Side-chain swaps in a minibinder against a staphylococcal protein

The target is a single-stranded-DNA-specific exonuclease C-terminal domain-containing protein from Staphylococcus.

Target sequence: DIDYGDTIDQSYDKYVFRDLPPSIQAIKTTLKTVDVSQIYLVLNHERSIYFEGMPKMETFKKCFKALATKKETDLAKEGMQLCQFLNIQPSMLKFILKVFLDLEFIKDENGIIKMNSVSTKREIESSKYYQGRLDRIEVEKVLLYDDFANLKKWIKTELVDK

Starting binder sequence: MSREFIVIRNTGRKVVGPNGKTYVIMEFFYFHTERGSNSAERYIELDENGRVSVDQIVDVLLELSGITDEKEKEEFKRVHREVLKEVYASQQ

Structure prediction before any mutation:
């Protein structure tokens, strides 16, 4: 899967952003490193997370408590019930679990979620998955959901680099 | 260094025209260090599989470029059609 940006064809003189980049900074970094005369940013609204947004901290805490109460959770058997309890879609549960895995609050053994016995005092916001989702929401706002006038202004001020 | 910057945003809003063909509304931003910038909103024809007309997209970009020289127009079309055919071919 090619994420974003691809040097295309004969002279390596073209760069295409085919998918949304993971962050505003990733766009800027890419533009600083490529030396091409033609750049294309081709956008569509597929696989958007913007309207789901970031779950509230309350939802993270409720999920953690539910997992801690059971000590072991078999996602194949219990995942949909957990989603219903938390009032979230399965994709959002997957995200929350990635955050907990990154922070070492839990471990995943073939779909069996287990609590780690040694607690780290790490903030939810410090997870790279949490920060990455914030970055993706910002990219979607700027590139997909701001009106066209704002997008044009952003392109001129941030990307064209006079 | 001369640089060309093209943004194409597919709004996903579809319209059926009086000829029975389906179109999607697309937004275009064109920038070139020497030619300046232009933008447009245009209806782009969709085929029976929902794929956008690359030829029509390139025609819009050419319009926005302001190029008048016939040799430059043909080269512009060739270059951008090649890129965009590849980009939109991956839409399955």
């Amino acid at each position: 899967d090619i994420d974003y940006g691809d040097t295309i064809d004969q002279s390596y003189d073209k760069y295409v952003f085919r998918d949304l980049p993971p962050s505003i900074q990733a766009i800027k970094t890419t533009l600083k490193t490529v030396d091409v005369s033609q750049i294309y940013l081709v956008l569509n609204h597929e696989r958007s997370i913007y309207f789901e947004g970031m779950p509230k901290m309350e939802t993270f805490k409720k999920c953690f408590k539910a997992l801690a109460t059971k000590k072991e959770t078999d996602l194949a058997k219990e995942g949909m019930q957990l989603c219903q309890f938390l009032n979230i879609q399965p994709s959002m549960l997957k995200f929350i679990l990635k955050v907990f895995l990154d922070l070492e609050f839990i471990k995943d053994e073939n779909g069996i979620i287990k609590m780690n016995s040694v607690s780290t005092k790490r903030e939810i916001e410090s997870s790279k998955y949490y920060q990455g989702r914030l970055d993706r929401i910002e990219v979607e706002k700027v590139l997909l959901y701001d009106d066209f006038a704002n997008l044009k202004k952003w392109i001129k001020t941030e990307l064209v680099d006079k | 260094m001369s640089r060309e910057f093209i943004v194409i945003r597919n709004t996903g809003r579809k319209v059926v025209g009086p000829n029975g063909k389906t179109y999607v509304i697309m937004e275009f931003f064109y920038f070139h260090t020497e030619r300046g910038s232009n933008s447009a909103e245009r209806y782009i024809e969709l085929d029976e599989n929902g794929r956008v007309s690359v030829d029509q997209i390139v025609d819009v970009l050419l319009e926005l470029s302001g190029i008048t020289d016939e040799k430059e127009k043909e080269e512009f079309k060739r270059v951008h059609r090649e890129v965009l055919k590849e980009v939109y071919a991956s839409q399955q």

All structures and binding effects here are computed predictions, not measurements.

Problem 1. With the starting binder as the baseline, estimate whether Ser2→Thr + Glu4→His + Ile8→Trp + Glu27→Val improves, impairs or maintains binding.

Solution. It likely impairs binding greatly, so the baseline stays. Binder positions 4 and 8 keep their backbone pairing with the target's strand, but His4 loses a hydrogen bond to target Gln38. Trp8 presses against target Tyr40 and Val42 while binder Tyr88 loses Val42, suggesting crowding, though no swap is tested alone.

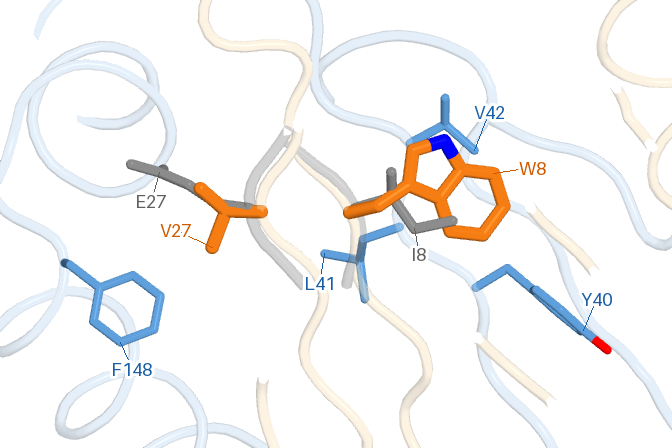
Ile8→Trp and Glu27→Val, with old side chains gray, new ones orange, and target Tyr40, Val42 and Phe148 blue. In every panel, a dashed line is a polar contact in that particular model; the text follows the consensus of the predictions, so the two can differ.

Problem 2. Assume Arg9→Leu + Phe31→Asp + Ser39→Ile + Val79→Ile is introduced. Is binding predicted to drop?

Solution. No, it is predicted to stay about level, and the baseline stands. Leu9 gives up arginine's hydrogen bonds to the backbone of target Leu143, Leu144 and Asp146. Asp31 trades contact with target Val160 for a salt bridge to Lys156, so losses and gains may cancel.

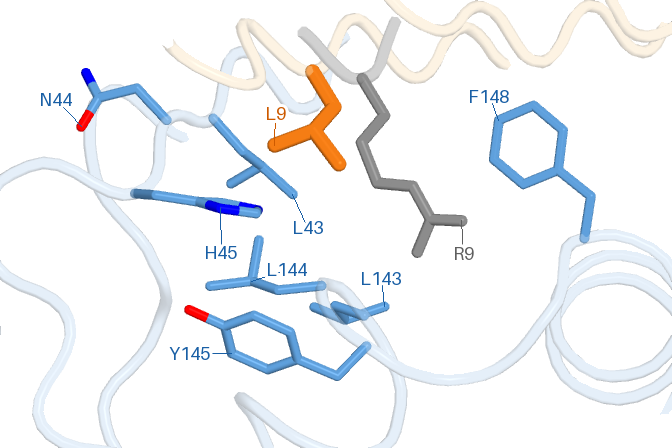
Arg9→Leu beside target Leu43, His45 and Leu144.

Problem 3. Is Phe29→Arg expected to increase affinity?

Solution. No; little change is expected, and the swap is not kept. Arginine leaves target Lys152 and Ile155 but still lies against Phe148 and adds a hydrogen bond to the Leu144 backbone, plausibly an even trade.

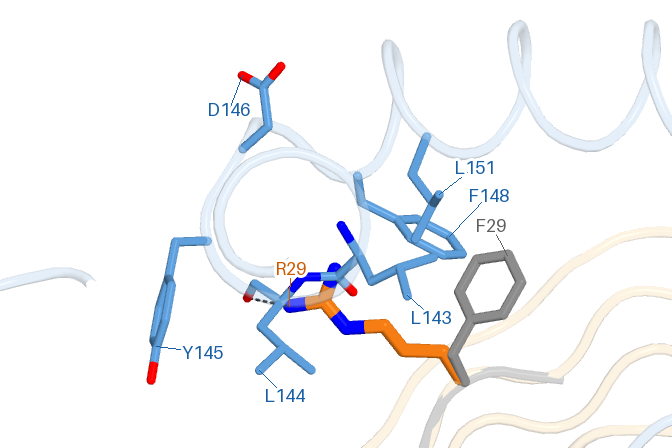
Phe29→Arg near target Leu144 and Phe148, with the old binder overlaid on the new pose.

Problem 4. How does the Val7→Trp variant compare with the baseline in predicted affinity?

Solution. It falls short and is discarded. Valine touches target Leu41 and Ile155; tryptophan also reaches Leu143, Leu151, Trp154 and Leu159, while binder Phe5 loses Leu159. Despite the added contacts, the large ring probably fits this hydrophobic site less well.

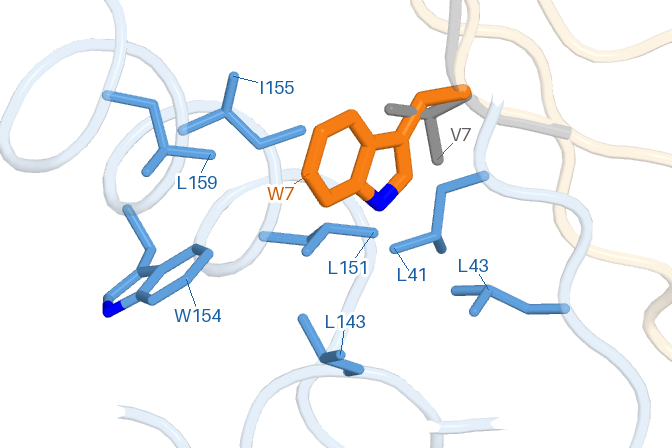
Val7→Trp among target Leu41, Trp154 and Ile155.

Problem 5. Does the Ser53→Asp variant lose affinity?

Solution. No, it gains predicted affinity and becomes the baseline. Neither residue in this binder loop makes lasting contact with the target. Elsewhere, binder Asn10, Phe31 and Thr33 pick up target Asn44, Lys152 and Val160, respectively, but the contacts do not explain how the swap helps.

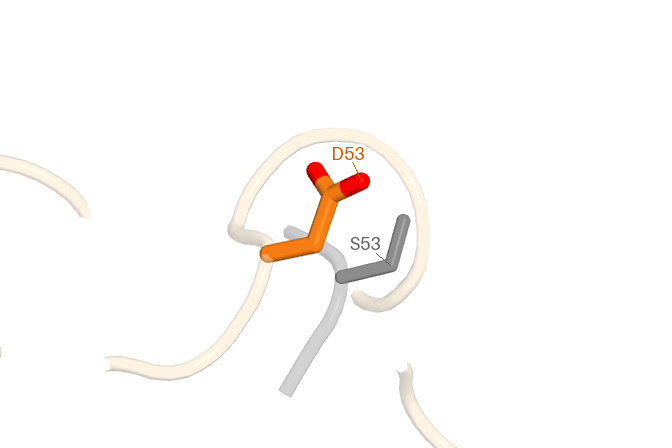
Ser53→Asp, with no target residue near enough to draw.

Problem 6. Consider Met1→Ala + Ser37→Thr + Asn38→Tyr + His80→Lys. Does it raise, lower or preserve binding?

Solution. It lowers predicted binding and is set aside. Binder Ala1 loses target Ser37, and binder Thr37 loses target Phe148 and a hydrogen bond to Lys152. Helix residue Lys80 gains a hydrogen bond to target Gln38 as binder Glu4 loses its own. Any of these could contribute.

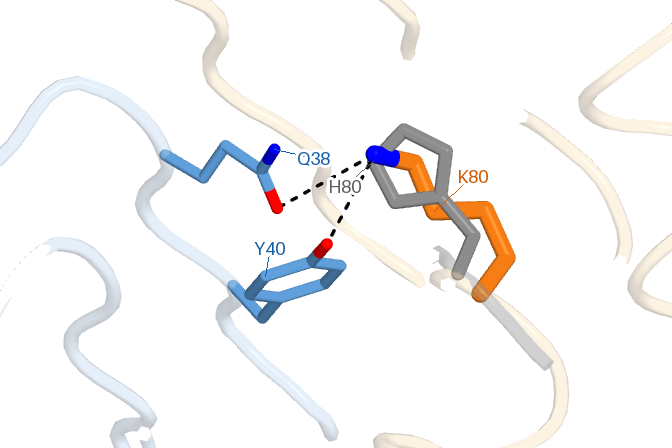
His80→Lys beside target Gln38 and Tyr40.

Problem 7. Estimate the effect of Val7→Thr + Ile8→Tyr + Asn10→Val + Val87→Ile on binding.

Solution. It likely impairs binding severely, and the baseline holds. Binder positions 8 and 10 lose their backbone hydrogen bonds along target Leu41 and Leu43, while Thr7 brings a hydroxyl into hydrophobic surroundings. Frayed strand pairing is a plausible cause.

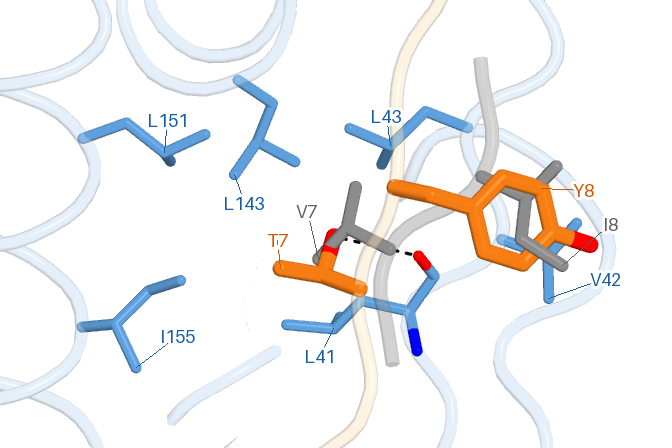
Val7→Thr and Ile8→Tyr along target Leu41, Val42 and Leu43.

Problem 8. Assume Arg3→Met + Phe5→Tyr + Phe28→Ile + Val87→Ala is introduced. Is binding predicted to drop?

Solution. No, it is predicted to rise, and all four swaps join the baseline. Met3 sheds arginine's hydrogen bonds to the target backbone, Tyr5 keeps the same hydrophobic partners, Ile28 has no stable target contact, and Ala87 retreats from target Val16 and Val42. The benefit may be indirect: binder Arg9 gains target Val142 and Tyr145, and binder Ser90 settles against target Arg18. No single swap can be credited.

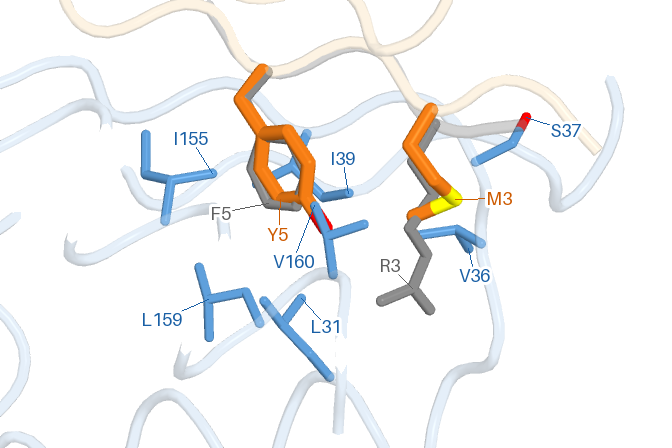
Phe5→Tyr and Arg3→Met near target Ser37, Ile39 and Ile155.

Problem 9. Is Met3→Tyr expected to increase affinity?

Solution. No; little change is expected, so Met3 stays. Both side chains rest against target Ser37, suggesting an undemanding loop position.

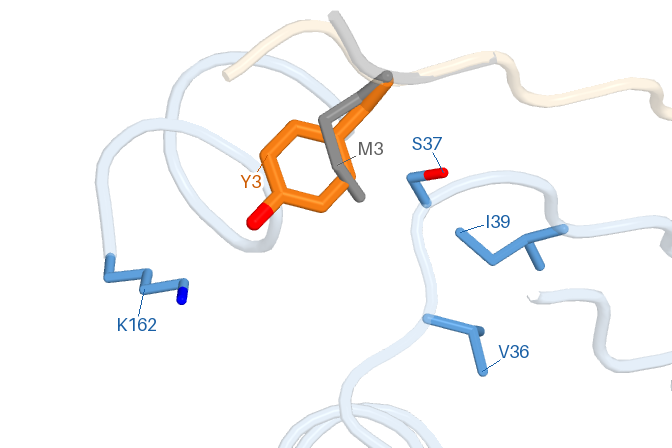
Met3→Tyr near target Val36, Ser37 and Ile39.

Problem 10. How does Ser39→Asp compare with the baseline in affinity?

Solution. It is predicted to fall short, so Ser39 stays. This strand position gains a salt bridge to target Lys152 but loses Phe148, and binder Val7 and Arg9 lose contacts too. A carboxylate may suit that aromatic neighbor less well than uncharged serine or isoleucine.

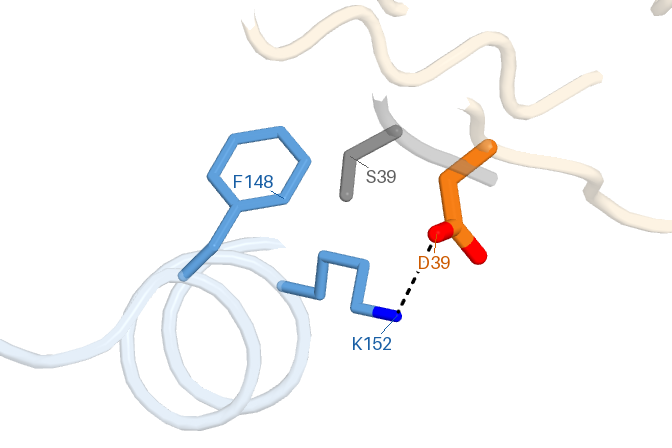
Ser39→Asp beside target Phe148 and Lys152.

Problem 11. Does the Glu4→Gln + Tyr5→Ile + Asn10→Thr + Ser37→Trp variant lose affinity?

Solution. Yes, a large loss is predicted, and the baseline remains. Gln4 preserves its hydrogen bonds, but Ile5 no longer reaches target Val160, and Thr10 loses backbone pairing with target Leu43. Binder Trp37 leaves target Phe148 and spreads along the helix from Lys152 to Val160. A weaker grip by the binder's first strand may contribute.

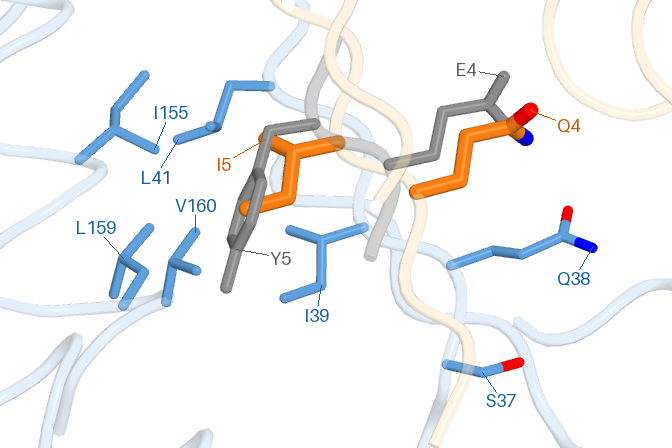
Tyr5→Ile and Glu4→Gln near target Gln38, Ile39 and Val160.

Problem 12. Consider Tyr5→Phe + Arg9→Lys + Glu86→Asn + Ala87→Gly. Does it raise, lower or preserve binding?

Solution. It lowers predicted binding sharply and is dropped. Arginine's branched tip bonds to the backbone of target Val142, Leu143, Leu144 and Asp146; lysine keeps only the Leu144 bond. Yet Leu9 is tolerated in trial 2, so other changes may matter: Phe5 loses target Val160, and glycine may loosen the binder's helix.

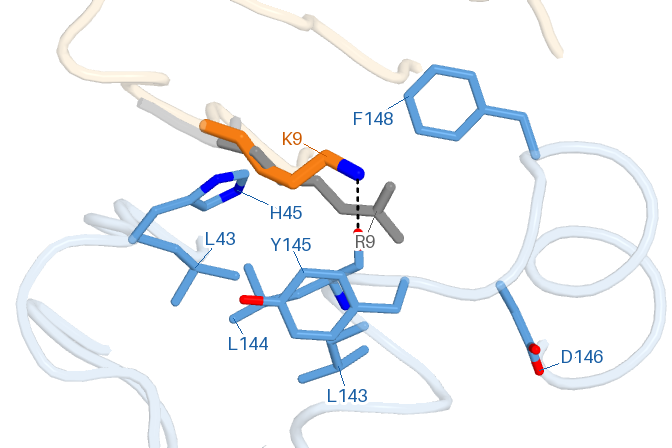
Arg9→Lys near target Leu143, Leu144 and Asp146.

Problem 13. Estimate whether Glu27→Tyr improves, impairs or maintains binding.

Solution. It likely maintains binding and is not adopted. Glutamate only grazes target Leu144 and tyrosine finds no lasting partner, so this strand position seems to contribute little.

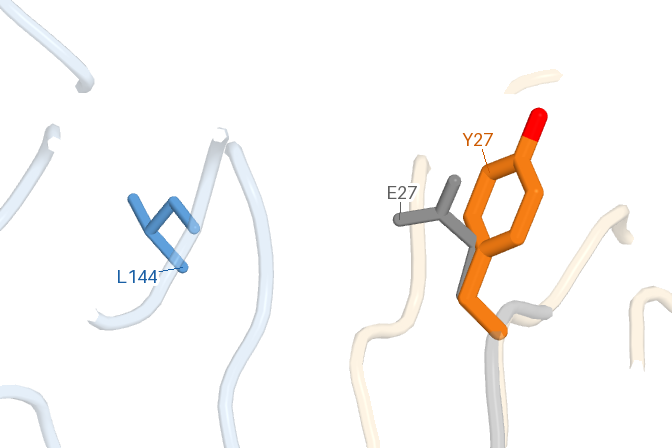
Glu27→Tyr near target Leu144.

Problem 14. Assume Val7→Leu is introduced. Is binding predicted to drop?

Solution. Yes, a drop is predicted, so Val7 stays. Leucine keeps target Leu41 and Leu151 and adds Leu43, while binder Ser90 loses packing against target Arg18. Alongside the tryptophan and threonine trials, this suggests a preference for a compact, nonpolar, strand-favoring residue.

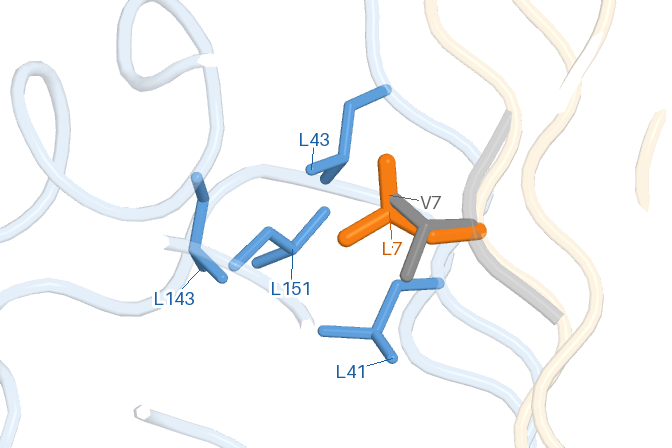
Val7→Leu among target Leu41, Leu43 and Leu151.

Problem 15. Is Asn10→Phe + Thr11→Asp + Glu27→Asn + Glu86→Arg expected to increase affinity?

Solution. No; a decrease is expected, and the baseline stands. Phe10 retains the backbone pairing, while Asp11, Asn27 and Arg86 engage target His45, Phe148 and Ile8, respectively. Losses elsewhere may outweigh this: binder Arg9 releases target Val142 and Tyr145, and binder Phe31 releases target Phe148.

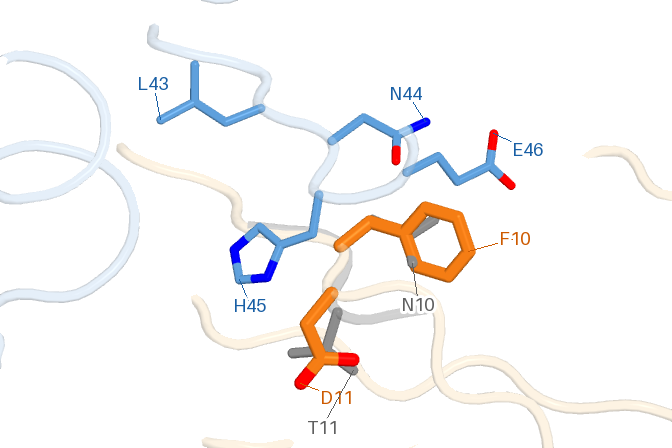
Asn10→Phe and Thr11→Asp beside target Asn44 and His45.

Problem 16. How does Ala87→Val compare with the baseline in affinity?

Solution. It is predicted to match closely, and Ala87 stays. Valine restores helix packing against target Val16 and Val42, while binder Ser90 loses packing against target Arg18. This reversal suggests that alanine alone does not account for the gain in trial 8.

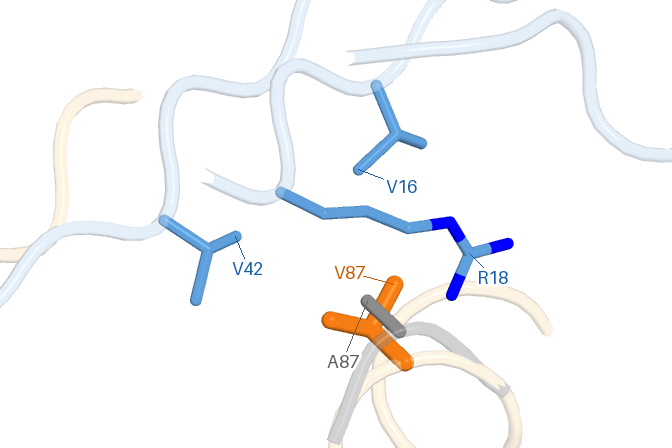
Ala87→Val near target Val16, Arg18 and Val42.

Problem 17. Does the Asn10→Asp variant lose affinity?

Solution. No, predicted affinity is preserved, and the baseline is unchanged. Aspartate still touches target Asn44 and pairs with Leu43 and His45. That pairing uses the backbone, which probably explains why the added charge matters little.

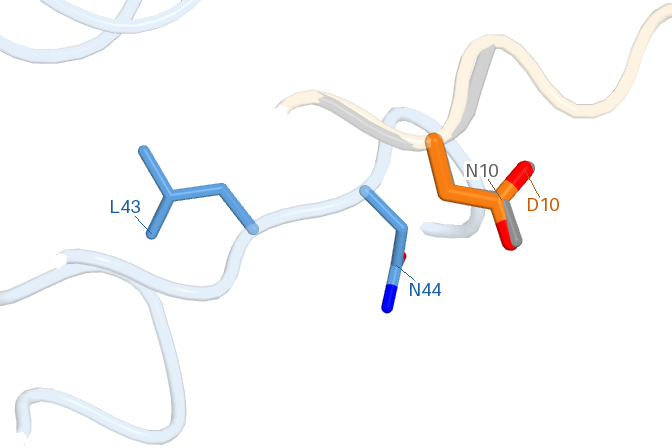
Asn10→Asp beside target Leu43 and Asn44.

Problem 18. Consider Phe29→Met. Does it raise, lower or preserve binding?

Solution. It lowers predicted binding, so Phe29 stays. Methionine keeps target Phe148 and Leu151 and adds Lys152, but binder Arg9 loses hydrogen bonds to target Val142 and Leu144, and contact with Tyr145. Since arginine is tolerated here on an earlier baseline, a flat group beside target Phe148 may matter more than hydrophobicity.

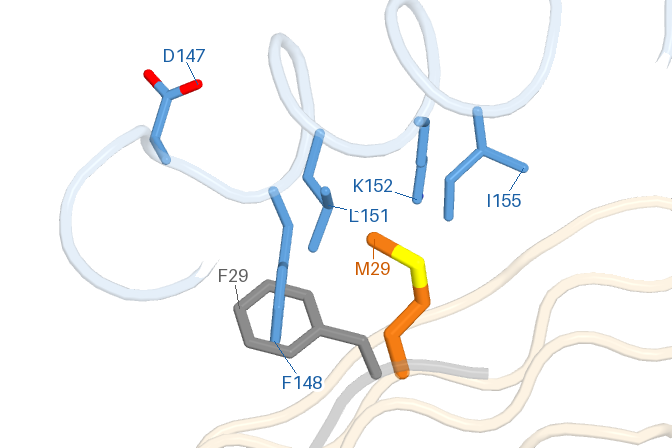
Phe29→Met near target Phe148, Leu151 and Lys152.

The best design carries Arg3→Met + Phe5→Tyr + Phe28→Ile + Ser53→Asp + Val87→Ala and is predicted to bind far better than the start.

Final sequence: MSMEYIVIRNTGRKVVGPNGKTYVIMEIFYFHTERGSNSAERYIELDENGRVDVDQIVDVLLELSGITDEKEKEEFKRVHREVLKEAYASQQ

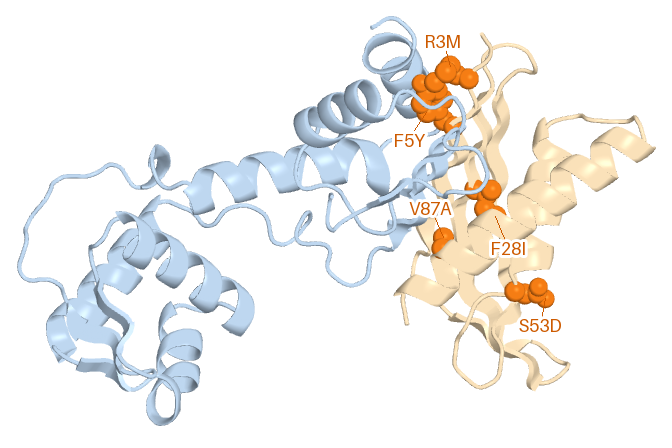
The final complex, with the target pale blue, the binder pale orange and the changed side chains as orange spheres.

The predictions favor a binder whose residues 4 to 10 pair through their backbone with target Ser37 to His45. On that strand, they favor an aromatic residue at 5 and valine at 7 against the target's hydrophobic face, and isoleucine at 8. Arg9 reaches the backbone around target Leu144, though it may be replaceable, and position 10 accepts asparagine or aspartate.

Around target Phe148, the favored binder has Phe29, Phe31 and small, uncharged residues at 37 and 39. Binder helix residues His80, Tyr88 and Ser90 meet target Tyr40, Val42 and Arg18, and binder Asp53 helps from outside the interface.

The predictions disfavor larger residues at binder position 7, methionine at 29 and aspartate at 39. Aromatics at 8 and valine or threonine at 10 are also suspect, though seen only in combined swaps. Extra contacts alone do not ensure better predicted binding.